The starting design was a nanobody (VHH) of 123 residues, set against an EfeO-type cupredoxin-like domain-containing protein from Gammaproteobacteria. Residues are numbered sequentially along each chain, not by an antibody scheme.

Target sequence: MGLIAGLSLGLSFPLHADNLPGFSLTAKDGRFLPEQIDIPAGQKVRLVVKNEGPGPEEFESSALNREKVILPGKSAEIFIGPLKPGTYDFYGEFHPQTARGRIVAR

Starting nanobody: QVQLQESGGGLVQAGGSLRVSCAASGRSIRFDFVAWFRQAPGKEREFLAAMDEDGETGYGDSVRGRFTISRDYAKNSVDLQLDGLRPEDTAVYYCAARLRDLGTSRRVPGIYWGQGTQVTVSS

A model of the two together, with the target as the first chain:
């Protein structure tokens, strides 16, 4: 009956860190950079949005059903998908004329 | 329809204090996100303070340590306490907010802006 000790000690199974593709987006100067992010369709991805501006910014997308305000100097993780192939627009609610971009799933 | 209204502005001597408040009218809502800005004539709008949906706060460099954002649950308002006021703090103070319906808890679309309240600091 010594089955438990060897199994639990051996090294917990290497839990795979989620192999989510990761992407970065920066809010700065009233813009999002880059303005286009290409992601794999049908797969969940992680988007990290960093606000390098002096005030708040919001990652806003009705197409993605995501809304996240990011305080100055902070970052947010936003999980997206799985998405069907297509183009999904986003913008910054605090700079709606200039902070714009799109996610393209293919 | 929902409208935001600031109150609590006025004339105060340098070194004094004011408390400005942001409240919503038109239907039962709560604040998810609130930010305070100000704008003086001929200047760009300046970020002052914000509180996000998790209660985390952030402040602009020019006001850190002097201004404090807080919620008043009894009045259903978000307030900005303005301490150590200086003549250069003279401006119109605006709130901007993301709102949520109290009854359904569904987010009200858009960012709402108030009409502003004048704060004037005399030397």
């Amino acid at each position: 009956m010594g089955l438990i000790a060897g199994l639990s000690l051996g090294l917990s199974f290497p839990l795979h860190a989620d192999n989510l593709p990761g992407f970065s987006l920066t809010a700065k100067d009233g813009r999002f950079l880059p303005e286009q992010i290409d992601i794999p369709a049908g797969q969940k991805v992680r988007l990290v949005v960093k606000n390098e501006g002096p005030g708040p910014e919001e990652f806003e997308s009705s197409a993605l059903n995501r809304e996240k305000v990011i305080l100055p100097g902070k970052s947010a993780e936003i999980f997206i998908g799985p998405l069907k192939p297509g183009t999904y627009d986003f913008y910054g609610e605090f700079h709606p004329q200039t902070a714009r971009g799109r996610i393209v799933a293919r | 329809q929902v409208q935001l209204q600031e109150s609590g502005g006025g004339l105060v001597q340098a070194g004094g204090s004011l408390r400005v408040s942001c409240a919503a009218s038109g239907r039962s809502i709560r604040f998810d996100f609130v930010a305070w800005f100000r704008q003086a004539p001929g200047k760009e709008r300046e970020f002052l303070a914000a509180m996000d949906e998790d209660g985390e706060t952030g402040y602009g460099d020019s006001v850190r340590g002097r201004f404090t954002i807080s919620r008043d649950y009894a009045k259903n308002s978000v307030d900005l306490q303005l301490d150590g006021l200086r003549p250069e703090d003279t401006a119109v103070y605006y709130c901007a907010a993301r709102l949520r319906d109290l009854g359904t808890s569904r987010r009200v679309p858009g960012i709402y802006w108030g009409q502003g309240t004048q704060v004037t600091v005399s030397s």

The nanobody covered a site with both nonpolar and acidic parts. Its CDR1 residue F33 lay against target P56, V69 and F94. From the framework, F37 met target P56 and F94, F47 met G55, P56 and P72, and W113 met F94. In CDR2, D52 and E56 rested on target L71. CDR3 faced the acidic part: R98 formed salt bridges with target E58, E60 and E67, R107 paired with E67, and I111 lay against E93 and F94.

All structures and outcomes here were computed, and no affinity was measured. Each variant was made from, and compared with, the best design up to that point, called the incumbent.

The first variant combined F to Y at position 33, R to M at position 98 and R to E at position 107. It was predicted to leave the nanobody far less able to bind the target. No reliable bound arrangement emerged, so the new side chains could not be assigned contacts. Both arginines had paired with target glutamates, and replacing one with a neutral residue and the other with an acid plausibly turned attraction into repulsion. The tyrosine may also have contributed. The starting design remained the incumbent.

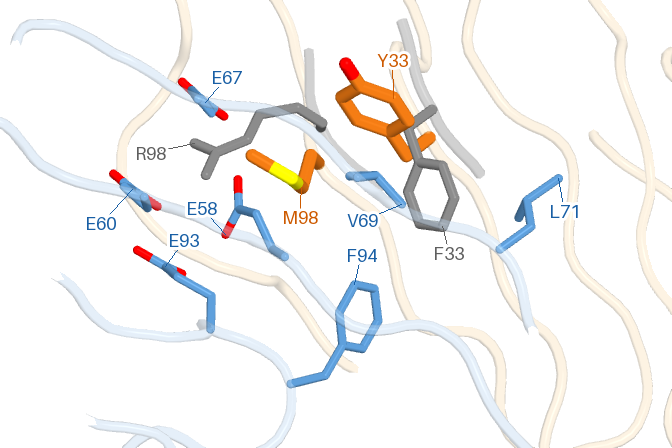
Binder substitutions F to Y at 33 and R to M at 98 near target E58, E60, E67, V69 and F94, with old side chains in gray, new ones in orange and target residues in blue. Throughout, dashed lines are the polar contacts of just the one model drawn; some don't hold up in repeat predictions, and the text doesn't count them.

With R to K at position 98 alone, the nanobody was expected to bind more strongly. The lysine kept the salt bridges to target E58 and E67, exchanged E60 for E93, and also lay against the side chain of E58. The positive charge was preserved, and the compact amino group may have fitted among these carboxylates better than the broad guanidinium of arginine. This variant became the incumbent.

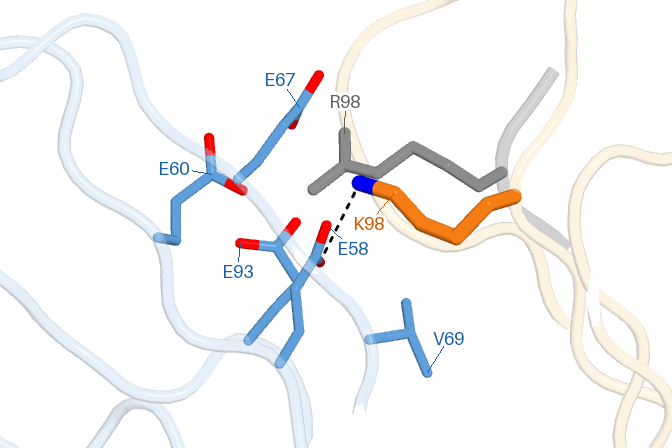
R to K at binder position 98, with target E58, E60, E67, V69 and E93.

Once I to L was introduced at position 29, the nanobody was modelled as neither a tighter nor a weaker binder. Neither side chain at this CDR1 position made lasting contact with the target, so exchanging one isomer for another had little to act on. I29 was kept.

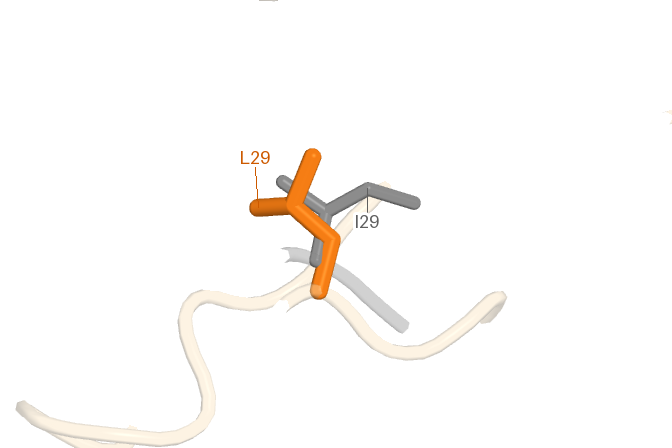
I to L at binder position 29, with no target residue near enough to be drawn.

The variant with G to A at position 58, in CDR2, was predicted to be better able to bind. The glycine had only grazed target L71, whereas the alanine sat against both L71 and P72. Binder E56 also settled against L71. A methyl group suits a surface of leucine and proline, and it probably filled a small gap at little cost in flexibility. The alanine joined K98 in the new incumbent.

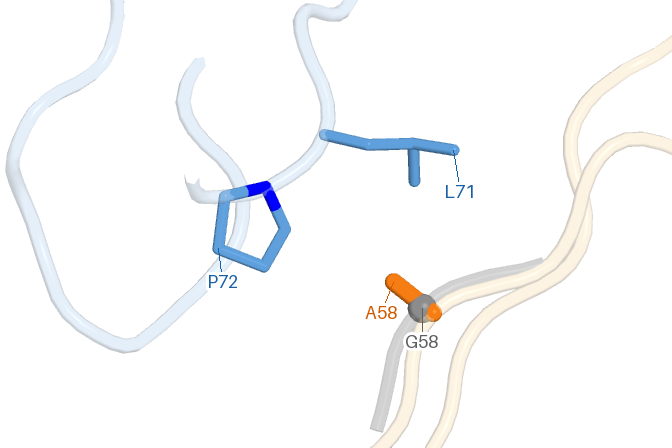
G to A at binder position 58, beside target L71 and P72.

Edited by A to R at the same position, the nanobody was expected to bind about as strongly as before. The arginine kept the contacts with target L71 and P72, reached K74, and formed a hydrogen bond to the backbone of P72. Binder D52, E56 and K98 gained contacts with target L71, K74 and V69, respectively. The cost of ordering a long side chain and bringing its charge near a lysine may have cancelled these gains. A58 stayed.

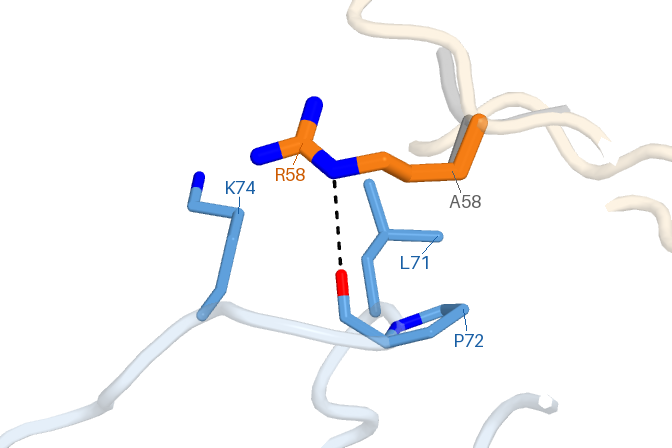
A to R at binder position 58, with target L71, P72 and K74.

Once F to G at position 33, D to N at position 52 and G to R at position 110 were introduced together, the nanobody became a much weaker binder in the prediction. Glycine at 33 gave up the ring's contacts with target P56, V69 and F94. N52 lay more fully against target L71, while R110 in CDR3 only brushed E93, as the glycine had. Binder E56 gained contact with target K74, and K98 a salt bridge to E60. The space emptied at 33 was a likely cause of the loss, although it was not tested separately. The variant was discarded.

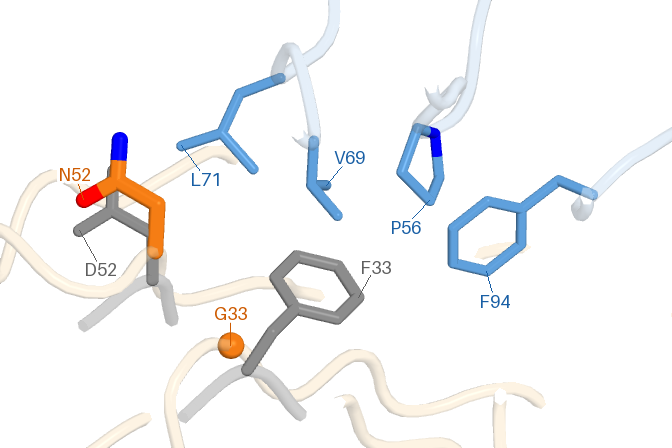
F to G at binder position 33 and D to N at 52, with target P56, V69, L71 and F94.

Another variant carried D to P at position 52, E to D at position 56 and R to K at position 107. Its predicted ability to bind was about unchanged. Binder P52 and F33 gained contact with target L71, but the shorter D56 nearly lost that leucine and no longer formed the salt bridge that E56 had been making with target K74. K107 still paired with target E67, with less side-chain contact. The changes may have balanced or may each have mattered little, and the incumbent stood.

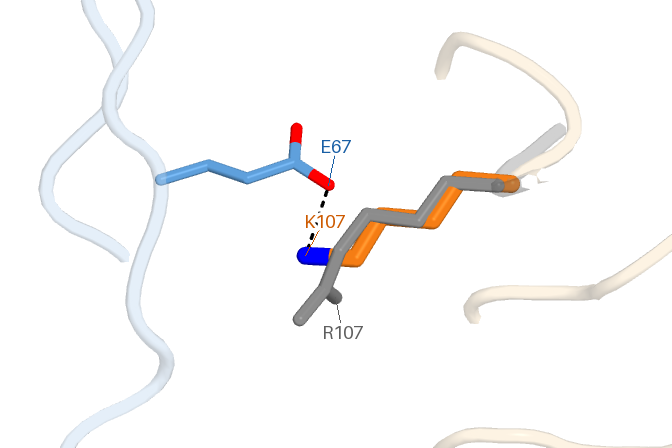
R to K at binder position 107, opposite target E67.

With D to K at position 52, the nanobody was computed to bind with much the same strength. The lysine lay against target L71, which the aspartate had scarcely reached, and binder F33 also met L71. That a charge reversal made so little difference suggested that the acid at 52 had no important electrostatic role. The substitution was not adopted.

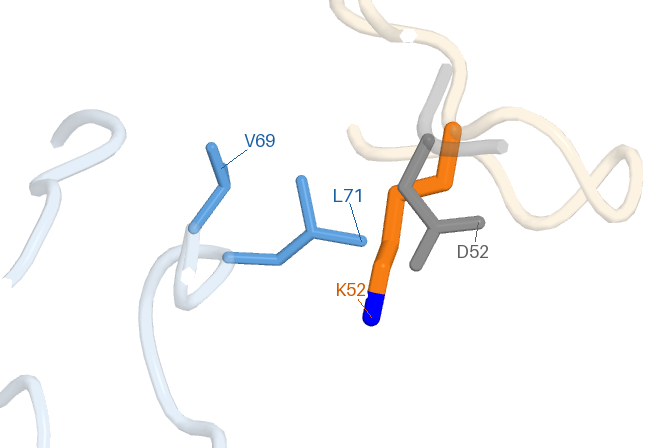
D to K at binder position 52, near target V69 and L71.

Introducing A to S at position 35, in CDR1, gave neither a tighter nor a weaker predicted binder. The alanine had made marginal contact with target P56, and the serine made equally marginal contact with F94. Its hydroxyl found no hydrogen-bonding partner on the target, and A35 was retained.

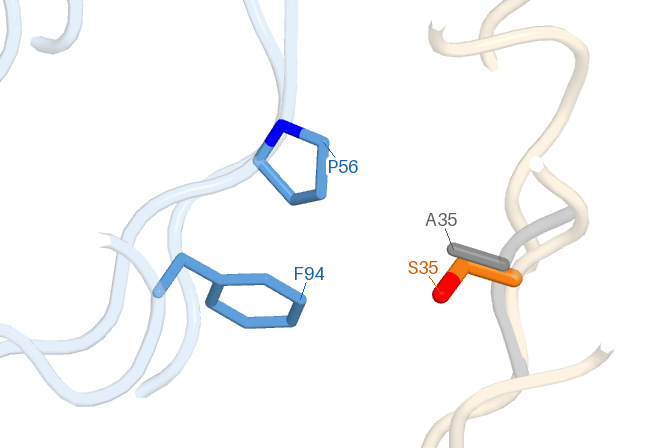
A to S at binder position 35, with target P56 and F94.

The variant with I to N at position 111 was predicted to be less able to bind. The isoleucine had lain against target E93 and F94, with a backbone hydrogen bond to E93. The asparagine formed hydrogen bonds to E58 and E93 but lost F94, while binder K98 gained contact with target V69. Polar groups must shed water to bond across an interface, so the new bonds probably repaid less than the nonpolar contact with the aromatic ring had provided. I111 stayed.

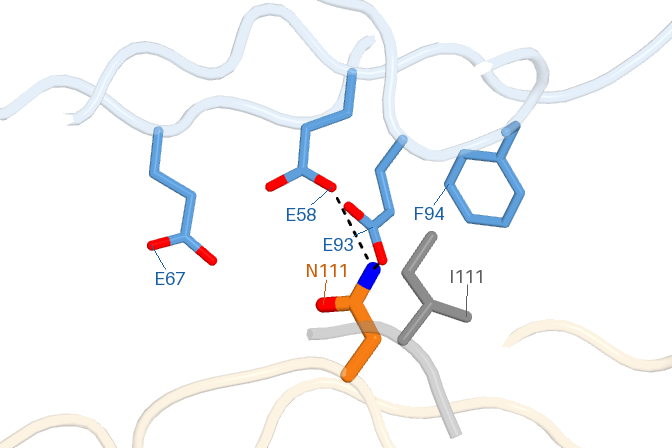
I to N at binder position 111, with target E58, E67, E93 and F94.

Edited by E to D at position 56 alone, the nanobody was expected to bind about as strongly. One methylene shorter, the aspartate again lost the salt bridge to target K74 and kept only a trace of contact with L71. These interactions therefore seemed to contribute little, as is common for salt bridges exposed to water. The incumbent kept E56.

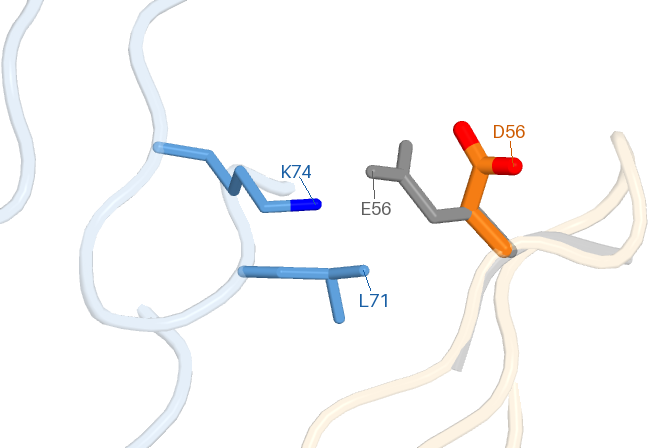
E to D at binder position 56, near target L71 and K74.

Once K to W was introduced at position 98, the nanobody became a far weaker binder in the model. The tryptophan spread over target E58, E67, K68 and V69, but the lysine's salt bridges to E58 and E67 were gone. A bulky neutral ring probably covered these carboxylates without compensating their charge, a cost that broader contact could not offset. K98 was retained.

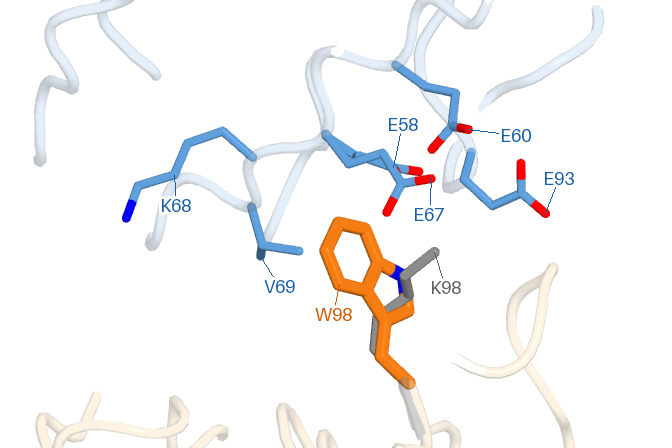
K to W at binder position 98, among target E58, E60, E67, K68, V69 and E93.

The variant with T to I at position 57, in CDR2, was predicted to be just about as able to bind. Both side chains only skimmed target L71. Neighbouring binder E56 lost its contact with L71 and its salt bridge to K74, further evidence that these were dispensable. The incumbent was unchanged.

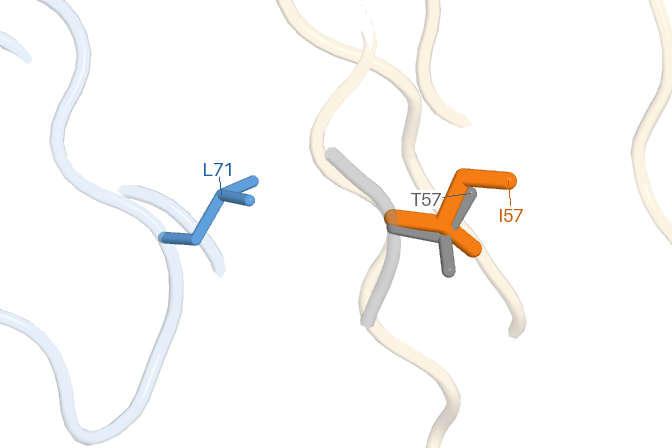
T to I at binder position 57, near target L71.

With F to Y at position 33, G to L at position 110 and I to L at position 111, the nanobody was expected to bind much less strongly. The tyrosine kept target V69 but lost P56 and F94. L110 hardly reached target E93, L111 reproduced the isoleucine's contacts, and binder K98 gained a salt bridge to target E60. The tyrosine's hydroxyl may have suited its nonpolar surroundings poorly, or leucine may have disturbed a loop shape that depended on glycine. The combination could not distinguish these causes, and it was dropped.

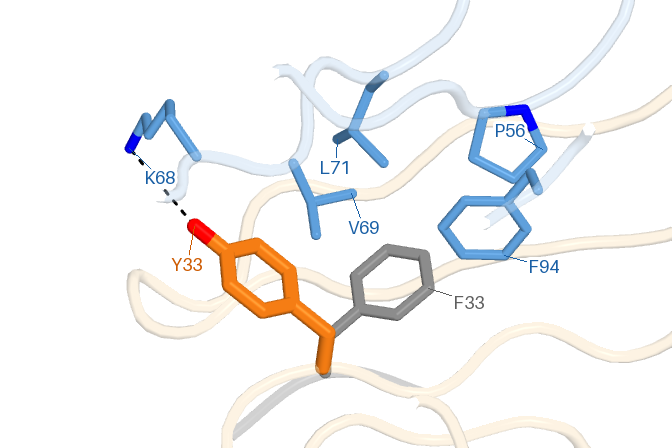
F to Y at binder position 33, with target P56, K68, V69, L71 and F94.

Introducing R to K at position 107 on its own left the nanobody neither tighter nor weaker in predicted binding. Like the arginine, the lysine lay along target E67 and formed a salt bridge with it. Either positive side chain apparently served here, and R107 remained.

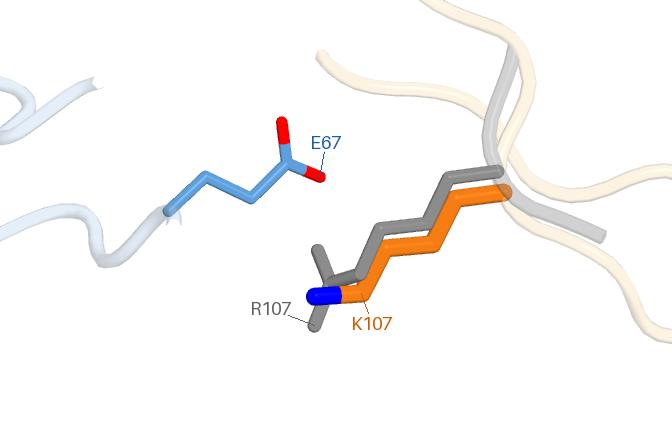
R to K at binder position 107 as a single substitution, with target E67.

A variant combining T to I at position 57, G to Y at position 110 and I to N at position 111 was predicted to be less able to bind. I57 again only skimmed target L71, a residue with which binder D52 gained contact and E56 lost it. Neither Y110 nor N111 held on to the target, so this part of CDR3 gave up E93 and F94. The asparagine had already been unfavorable alone and could account for the result, leaving the tyrosine's share uncertain. None of the substitutions was kept.

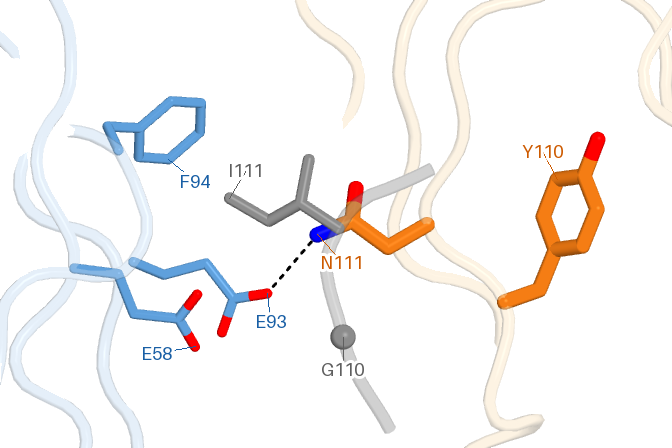
I to N at binder position 111 and G to Y at 110, with target E58, E93 and F94.

Edited by F to V at position 33, D to M at position 52 and I to L at position 111, the nanobody was expected to bind more strongly. The valine kept target V69 but relinquished P56 and F94. The methionine lay across target V69 and L71, where the aspartate had made little contact. L111 preserved the contacts with E93 and F94, including the backbone hydrogen bond. The smaller valine and flexible methionine may have formed a better nonpolar surface together, but no substitution could be credited individually. The result also showed that losing the contacts from position 33 to P56 and F94 could not by itself explain the earlier setbacks. This variant became the incumbent.

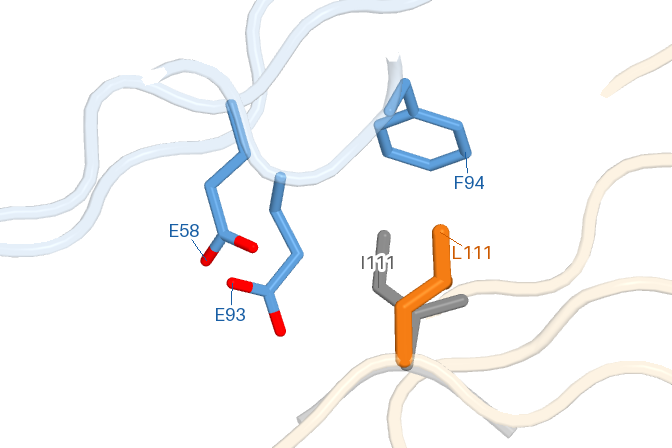
I to L at binder position 111, with target E58, E93 and F94.

That incumbent was the best design overall. It carried V33, M52, A58, K98 and L111, had a confidently modelled interface, and was predicted to bind far better than the starting nanobody.

Final nanobody: QVQLQESGGGLVQAGGSLRVSCAASGRSIRFDVVAWFRQAPGKEREFLAAMMEDGETAYGDSVRGRFTISRDYAKNSVDLQLDGLRPEDTAVYYCAAKLRDLGTSRRVPGLYWGQGTQVTVSS

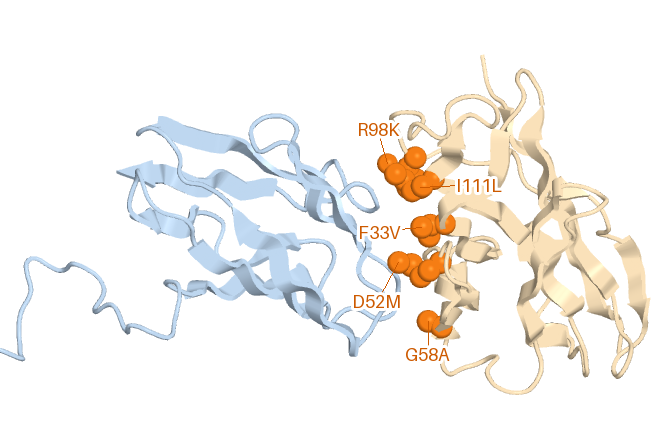
The final complex, with the target in pale blue, the binder in pale orange and the side chains that differ from the start as orange spheres.

Taken together, the predictions favored positive charge opposite the target's glutamates and well-fitting nonpolar side chains beside them. Lysine was the best residue tried at binder position 98, where it paired with target E58 in the final model, and either arginine or lysine served at 107 opposite E67. Position 111 favored isoleucine or leucine against target E93 and F94. Alanine sufficed at 58 against L71 and P72, and V33 with M52 covered V69 and L71. Framework F37 and F47, never varied, continued to cover the target's surface around P56, P72 and F94. Binder positions 29, 35, 56 and 57 were indifferent to the substitutions tried.

The predictions argued against removing the positive charge at 98 and against asparagine at 111. Glycine or tyrosine at 33, glutamate at 107 and larger residues in place of G110 also warranted caution, although they appeared only in unfavorable combinations. Added contacts alone did not improve predicted binding, which seemed to depend more on whether each side chain's charge and size matched the surface it faced.